The site on this target, a thioredoxin-like negative regulator of GroEL from Burkholderiales, poses a mixed chemical problem. An acidic loop with exposed backbone runs beside a patch of aromatic, proline and leucine side chains, so a binder has to satisfy charges and hydrogen bonds while covering nonpolar surface. Our binder is an antibody Fv. Nothing here is measured; every structure and effect is predicted.

Target sequence: MSAVLDLYCLCAEWCGTCREVRPTLEGLAAADAGLRLQWVDIEDEAERVGDLDIETFPTLLLAQGEQVLFFGPSLPQEAALRQLVLRAQEGRALQGAEPQAQALLQRLRG

Starting Fv: VH: DVQLQESGPGLVKPSQSLSLTCTVTGYSSTKRIILNWIRQFPGNELEWMGYISYRGRTNYNPSLKSRISITRDTSKNQFFLQLNPVTTEDTATYYCARRPADIYDSHYWGQGTLVTVSA VL: DIKMTQSPSLMSASPGEKVTMTCSASSSIVIVYWYQQKPRSSPKPWIYLNSFLYSGVPARFSGSGSGTSYSLTISSMEAEDAATYYCQQTGNGVTTFGAGTKLEIK

Folding the sequences together gives this model.
């Protein structure tokens, strides 16, 4: 448990799929002490999100400490979310570790 | 039902400006859609031109960035494409296409409008 | 930009044959969309989220894939399936399309 995976779910209140996926993510985090869920409403948290446009919801940022492991839209099905988490917990950068995602992580952490 | 309707001139002369309008009906708020402009050349190649997001931000294909402007009028549910200047290589069928930000919502394309650029 | 490479560019199939076409991404992506286009018509949304069929799409169609490799499969070719199929991705904020696979009936 020394390397906690942070999962930031970037979503909006008006997005029906976001509301549906939230219990799935909460369940994954409740079952895995190495996974920490942080829900980010892009309208309520606009300063933390910054100038970055989130094209599609849900969009996830997965990180260990200061390292972005995944940033991008996610398939909302539980099996897909579970596999993404498992692969990220291996500690390899999977996708989306560009400077804009790194900058977003710094805003979300600070 | 959501519908998209492209309108504008079908013929434009080289070095002039191409201006198209996309009108969205059956939806009361443009704040929650991403409106894309896509064109299809006579050889059937599809090219994404750019979008305007639900936050009003634009993102353009780098190859068009110096010539393209996408804007909107939310009071009329209208979206606008301007491409200036044009050449004969800009002859294409132009589509507006809606992508809702919610990943499960439907994508819709307009029927397209042919724009011919010739002297 | 992520380049999408469709293969083959042209193929033919007899009625009843299984058809598989592929779309390869130049780097790993998560979500691919597929469109069907017939002559003189706009592209029609066909498959979304890699494997979900849009309303009205026959059940003989399926989509699959992950990472850099995605495919569209028709379990049993029908004449009406003759069309050009395009894949699309929107990763990194830039949308790119494949060049298309033209499917003809034998």
């Amino acid at each position: 448990m020394s390397a906690v995976l942070d999962l930031y779910c970037l979503c909006a209140e008006w997005c029906g799929t976001c509301r549906e996926v939230r219990p799935t993510l909460e369940g994954l985090a409740a079952a895995d002490a190495g996974l920490r869920l942080q829900w980010v409403d892009i309208e309520d948290e606009a300063e933390r999100v910054g100038d970055l446009d989130i094209e599609t919801f849900p969009t996830l940022l997965l990180a260990q400490g200061e390292q972005v492991l995944f940033f991008g839209p996610s398939l909302p099905q539980e099996a897909a979310l579970r596999q993404l988490v498992l692969r990220a917990q291996e500690g390899r950068a999977l996708q989306g570790a560009e400077p804009q995602a790194q900058a977003l992580l710094q805003r979300l952490r600070g | 039902d959501v519908q998209l309707q492209e309108s504008g001139p079908g013929l434009v002369k080289p070095s002039q400006s191409l201006s198209l309008t996309c009108t969205v009906t059956g939806y009361s708020s443009t704040k929650r859609i991403i409106l894309n402009w896509i064109r299809q050349f006579p050889g059937n190649e599809l090219e994404w031109m750019g979008y305007i997001s639900y936050r009003g931000r634009t993102n353009y294909n780098p190859s068009l960035k110096s010539r393209i402007s996408i804007t909107r009028d939310t009071s009329k549910n209208q979206f606008f494409l301007q491409l200036n200047p044009v050449t004969t290589e800009d002859t294409a069928t132009y589509y507006c296409a809606r992508r809702p930000a919610d990943i499960y919502d439907s994508h819709y394309w307009g029927q397209g409008t042919l724009v011919t650029v010739s002297a | 930009d992520i380049k999408m490479t469709q293969s083959p560019s042209l193929m033919s199939a007899s009625p009843g044959e299984k058809v598989t076409m592929t779309c390869s991404a130049s780097s790993s992506i998560v979500i691919v969309y597929w469109y069907q286009q017939k002559p003189r018509s706009s592209p029609k949304p066909w498959i979304y989220l890699n494997s979900f069929l849009y309303s009205g799409v026959p059940a003989r169609f399926s989509g699959s894939g992950s990472g850099t490799s995605y495919s569209l499969t028709i379990s049993s070719m029908e004449a009406e399936d003759a069309a050009t199929y395009y894949c699309q991705q929107t990763g990194n904020g830039v949308t790119t399309f494949g060049a298309g696979t033209k499917l003809e009936i034998k």

Numbering runs sequentially along each chain. H: and L: mark the antibody's heavy and light chains, and target residues have no prefix. The starting design is the current lead until a mutant outranks it.

## Mutant 1: H1, H3 and L1

Scoring of H:I34->D, H:D102->Y and L:I31->L places the mutant far below the current lead in predicted binding. No reliable pose emerges. H:I34 lies against E55, where an aspartate would probably be repelled, and tyrosine may not reproduce the hydrogen bonds from H:D102 to G16 and T17. L:I31 normally covers P73.

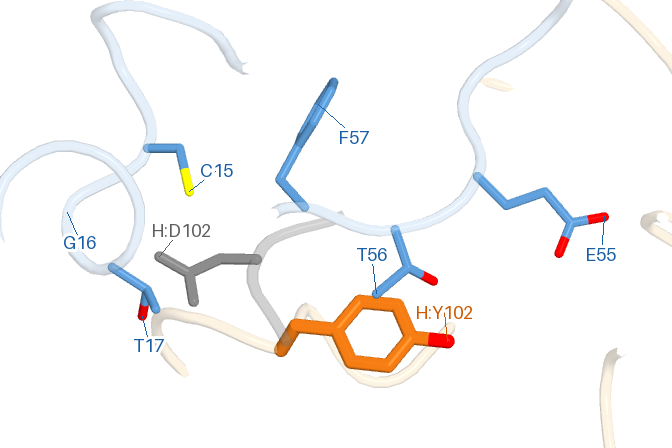
H:D102->Y laid onto the earlier pose near C15, G16 and T17, with the old side chain gray, the new one orange and target residues blue. Here and below, any dashes link polar atoms that lie close in one sampled model; some don't hold up in repeat predictions, and the text doesn't count them.

## Mutant 2: H2 and L2

Looking at H:Y51->E with L:L49->R, the predicted verdict is strongly unfavorable, and the pose is uncertain. H:Y51 hydrogen-bonds to E55, and L:L49 rests on L75. Setting acid against acid and a charge against leucine could each do harm.

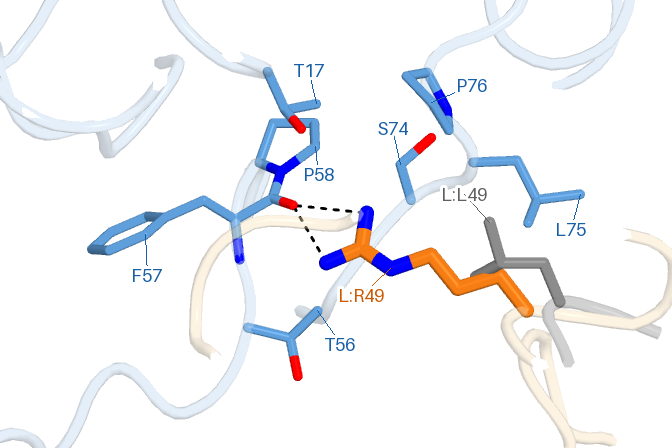
L:L49->R near S74, L75 and P76.

## Mutant 3: an aromatic in L2

In the L:F52->L mutant, the predicted interaction is weakened, and the complex cannot be placed with confidence. The phenylalanine has no consistent target contact in the starting design, so the contacts do not explain this.

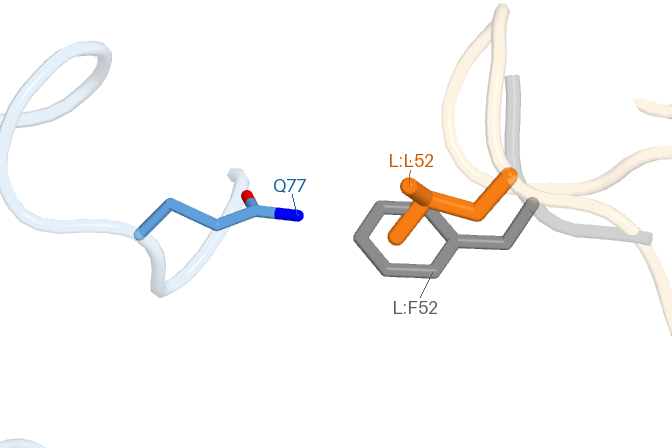
L:F52->L laid onto the earlier pose near Q77.

## Mutant 4: neighbors in H3

H:A101->G with H:D102->Q renders the binder far less potent in the prediction, with no dependable pose. H:A101 touches W14 and F57 and pairs its backbone with that of F57. Glycine may loosen this pairing, while glutamine may be too long to cap G16 and T17 at their helix start.

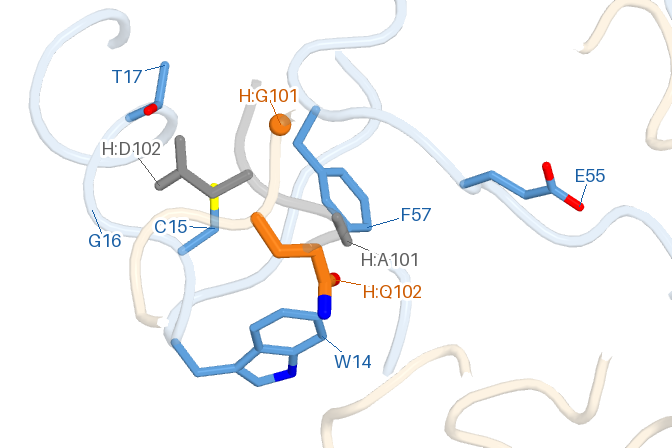
H:A101->G and H:D102->Q near W14, G16, T17 and F57.

## Mutant 5: H2 and H3

H:Y51->K with H:D102->Q scores below the current lead in predicted binding, again without a settled pose. Lysine could in principle pair with E55, but the tyrosine's packing there is given up along with the aspartate at G16 and T17. I cannot separate the two effects.

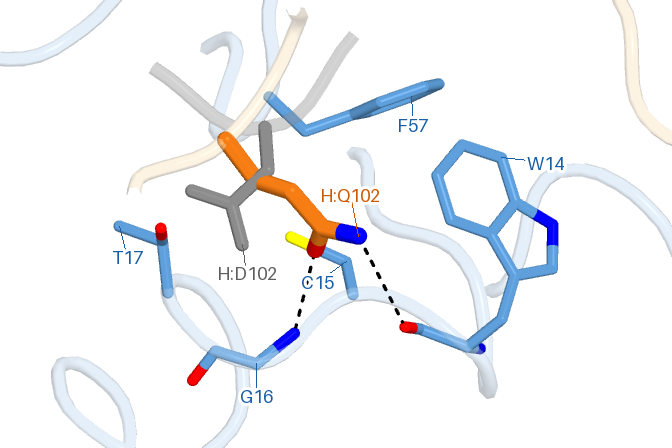
H:D102->Q near C15, G16 and T17.

## Mutant 6: an alanine in H3

For H:A101->L, the computed verdict is favorable, and this becomes the current lead. Leucine keeps the backbone pairing with F57 and the packing on W14 and F57, and also reaches E55. Fuller filling of this aromatic corner probably outweighs a cost nearby, where H:Y54 loses its contacts with I54 and F57.

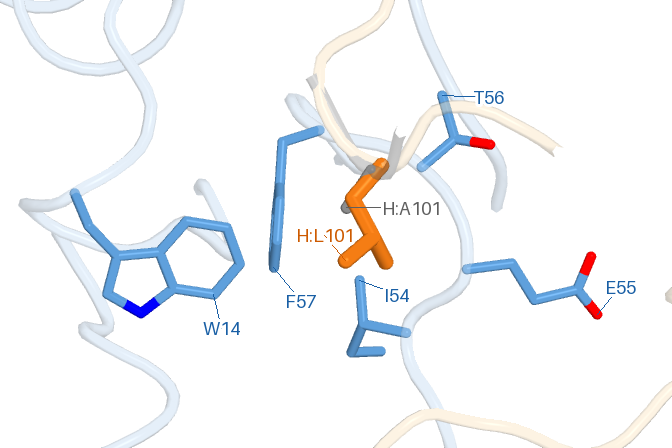
H:A101->L among W14, E55 and F57.

## Mutant 7: H1, L1 and L3

With H:R32->Y, L:V30->I and L:N92->R, the predicted interaction is preserved, and the current lead stays. Tyrosine still lies on W14 and trades a salt bridge to E43 for a hydrogen bond. Isoleucine covers F70 as valine does, and the new arginine finds no stable partner. H:Y54 regains its bond to the I54 backbone.

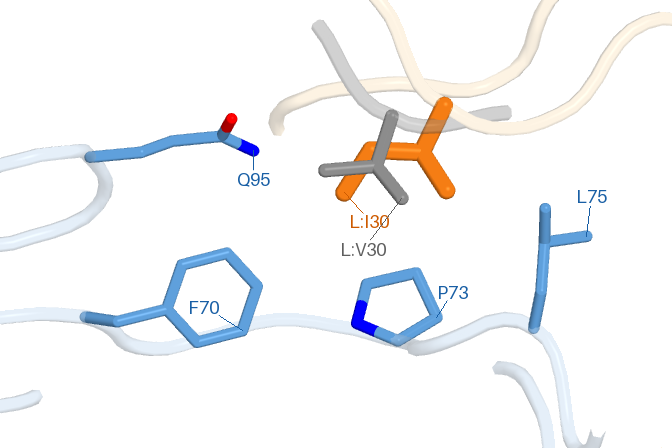
L:V30->I near F70, P73 and L75.

## Mutant 8: the middle of H3

H:L101->R with H:D102->S makes the binder far less potent by prediction and leaves its pose unresolved. Arginine brings charge to the aromatic corner at W14 and F57, while serine removes the carboxylate facing G16 and T17. Either could be responsible.

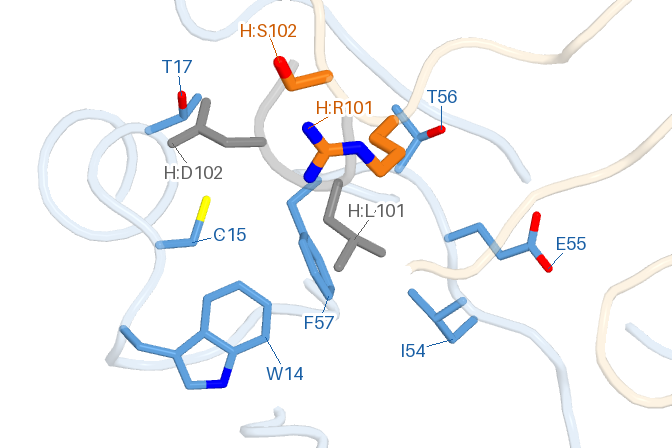
H:L101->R and H:D102->S near W14, T17 and F57.

## Mutant 9: H1 and H3

Scoring of H:R32->Y with H:Y104->R puts predicted binding above the current lead, and both mutations are carried forward. H:R104 keeps the contact with P76 and adds a salt bridge to E20, while H:I103 picks up T17. H:Y32 and H:Y54 bond as in mutant 7. That mutant was neutral, so I suspect the salt bridge, though it is never tested alone.

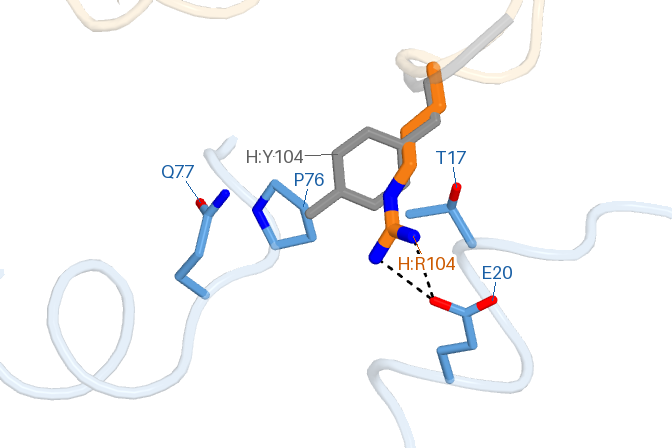
H:Y104->R near T17, E20 and P76.

## Mutant 10: H1 and L2

Looking at H:I34->N with L:F52->L, the predicted verdict is neutral, and neither is kept. Asparagine swaps packing on E55 for a hydrogen bond to its backbone, while H:R99 loses its bond to T56. L:F52 by now rests on Q77, which leucine only grazes. Gains and losses may cancel.

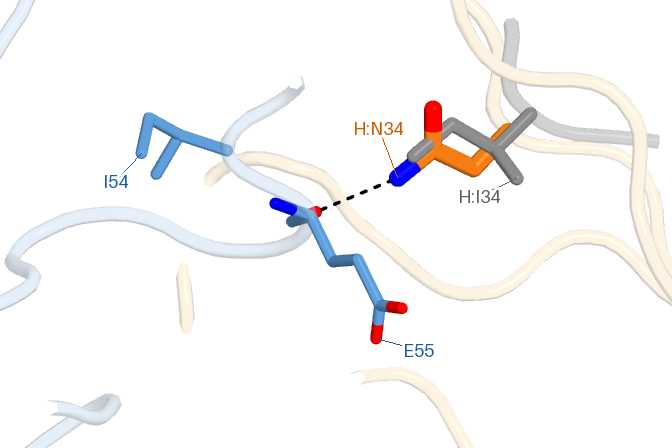
H:I34->N beside I54 and E55.

## Mutant 11: H2 and H3

In the mutant carrying H:Y51->R, H:Y54->K and H:R104->M, the modelled interaction is greatly weakened. H:R51 forms a salt bridge with E55, but lysine drops the bond to the I54 backbone, and methionine exchanges E20 and P76 for packing on T17. The H:Y32 bond to E43 and the H:R99 bond to T56 also go. The new charge pair apparently cannot cover such losses.

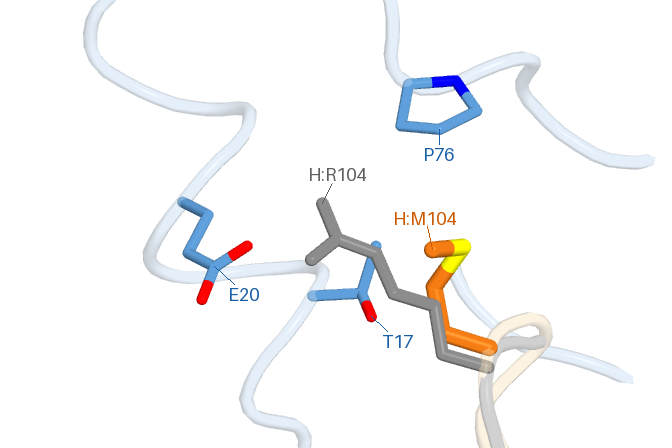
H:R104->M near T17, E20 and P76.

## Mutant 12: H2, H3 and L1

Together, H:Y54->W, H:R104->H and L:I29->Q lower the predicted potency. Tryptophan retains the I54 backbone bond and reaches I42, while glutamine only brushes R87 and Q95. Histidine lies on T17 and P76 without bridging to E20, a plausible cost. H:R99 also lets go of T56, and L:V30 of F70.

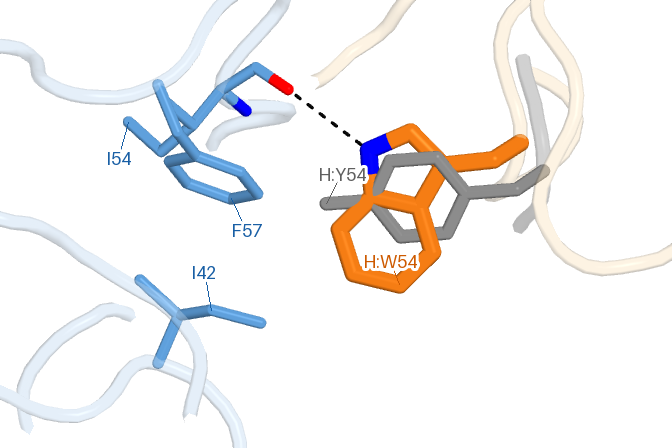
H:Y54->W near I42, I54 and F57.

## Mutant 13: H1 and L3

H:Y32->W with L:G93->N scores level with the current lead in predicted binding and is not adopted. Tryptophan spreads across W14, I42 and E43 but gives up the E43 hydrogen bond. Asparagine loses the glycine's backbone bond to E55. The extra packing may offset the missing bonds.

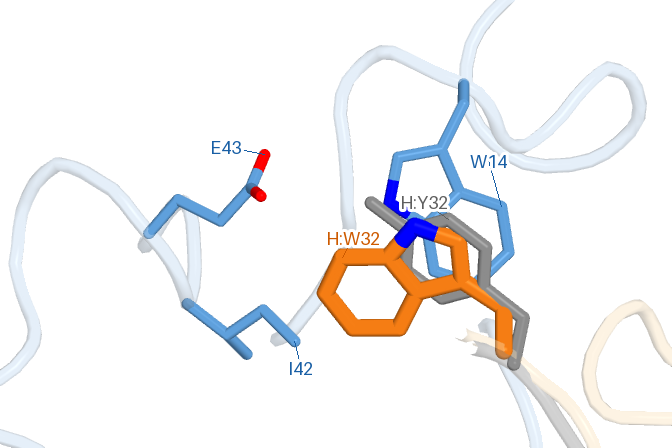
H:Y32->W against W14, I42 and E43.

## Mutant 14: H2, H3 and L1

For H:Y51->R, H:R104->I and L:V30->I, the computed verdict is unfavorable. H:R51 again pairs with E55, but H:I104 cannot bridge to E20, and L:I30 shifts from F70 and L75 to Q95. Polar contacts with D51, L52 and G16 also lapse, suggesting that the whole Fv sits differently.

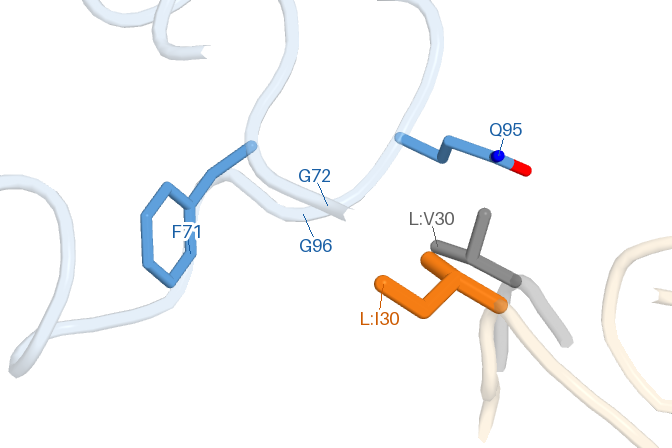
L:V30->I near F71, G72 and Q95, with the old binder laid onto the new pose.

## Mutant 15: L1 and L3

With L:V30->I, L:T90->L and L:N92->R, the predicted interaction is strengthened, and all three enter the current lead. L:R92 now hydrogen-bonds to the D53 backbone and Q100 and lies along F71 and G72, where asparagine had only marginal contacts. L:I30 keeps F70 and L75, and L:L90 just skims T56 and P73. The same arginine was idle in mutant 7, so the leucine may help position it, although the heavy chain differs too.

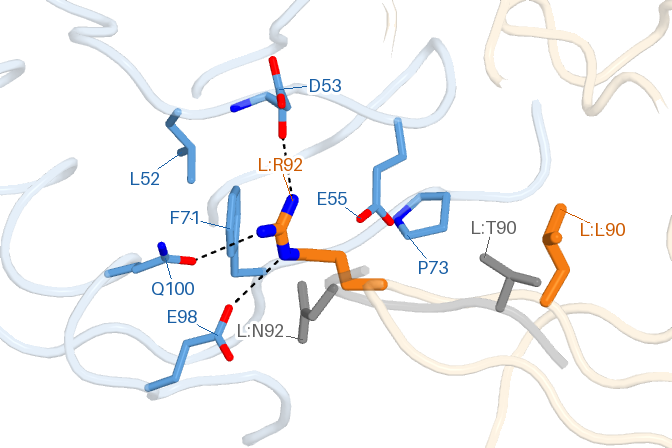
L:N92->R and L:T90->L near D53, F71, P73 and Q100.

## Mutant 16: H2 and L3

H:R55->K with L:G93->S renders the binder less potent in the prediction. Lysine bonds to the G50 and L52 backbone but loses the salt bridge to D53, which H:R57 takes over. Serine forfeits the backbone bond to E55. A similar loss was tolerated in mutant 13, so it may not be the whole explanation.

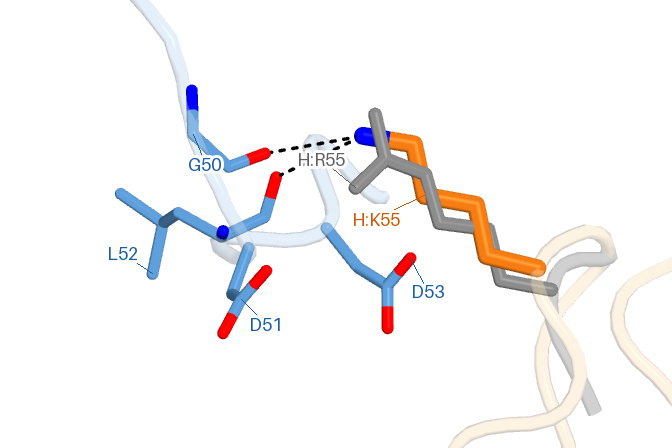
H:R55->K beside G50, L52 and D53.

## Mutant 17: an isoleucine in H1

Scoring of H:I34->F leaves predicted binding level with the current lead, which stays. The ring extends the packing from E55 to D53 and I54, but H:Y54 loses its bond to the I54 backbone. More contact seems to come at a neighbor's expense.

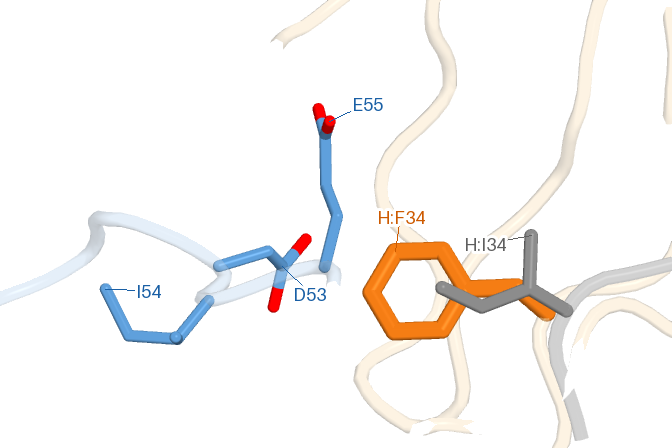
H:I34->F against D53, I54 and E55.

## Mutant 18: H1 and H3

Looking at H:I34->F with H:S106->K, the predicted verdict is neutral, and neither is kept. Phenylalanine makes the same trade as before. Neither serine nor lysine engages the target steadily, so the added charge appears to do nothing.

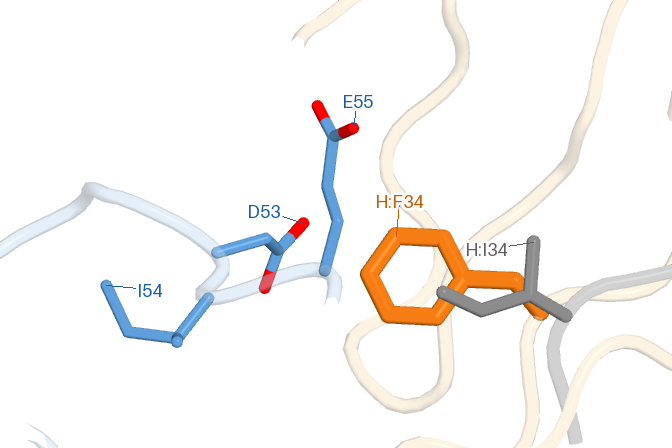
H:I34->F near D53, I54 and E55.

## What this target wants

The best design is mutant 15, carrying H:R32->Y, H:A101->L, H:Y104->R, L:V30->I, L:T90->L and L:N92->R. Its modelled interface is confident, and its predicted binding is far better than that of the start.

Final Fv: VH: DVQLQESGPGLVKPSQSLSLTCTVTGYSSTKYIILNWIRQFPGNELEWMGYISYRGRTNYNPSLKSRISITRDTSKNQFFLQLNPVTTEDTATYYCARRPLDIRDSHYWGQGTLVTVSA VL: DIKMTQSPSLMSASPGEKVTMTCSASSSIIIVYWYQQKPRSSPKPWIYLNSFLYSGVPARFSGSGSGTSYSLTISSMEAEDAATYYCQQLGRGVTTFGAGTKLEIK

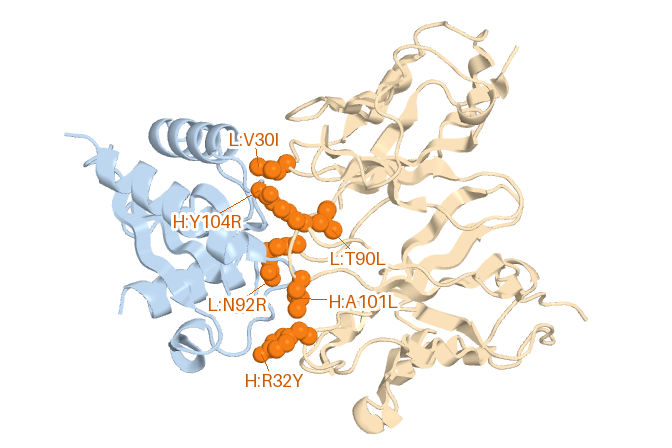
The final complex, with the target pale blue, the binder pale orange and side chains that differ from the start as orange spheres.

The predictions favor an H3 loop anchored to the F57 backbone through H:L101 and H:I103, with leucine filling the corner by W14, the only gain traced to a single mutation. Next to it they favor aspartate at H:102 for G16 and T17, and arginine at H:104 for E20. Every mutant replacing that aspartate or arginine fares worse, though always alongside other mutations.

Along the acidic loop, the favored partners are hydrogen-bond donors and well-placed arginines: H:Y51 and H:R99 for E55, H:R55 and H:R57 for D53 and D51, and H:Y54 and L:R92 for exposed backbone. The nonpolar patch at F70, P73 and L75 is met by aliphatic side chains at L:30, L:31 and L:49. H:32 and H:34 appear more tolerant.

The predictions argue against acids facing E55, charges on the nonpolar contacts, and trading H:Y51 for a charged residue. Extra bulk that displaces a hydrogen bond, or positive charge with no partner in reach, brings no expected gain.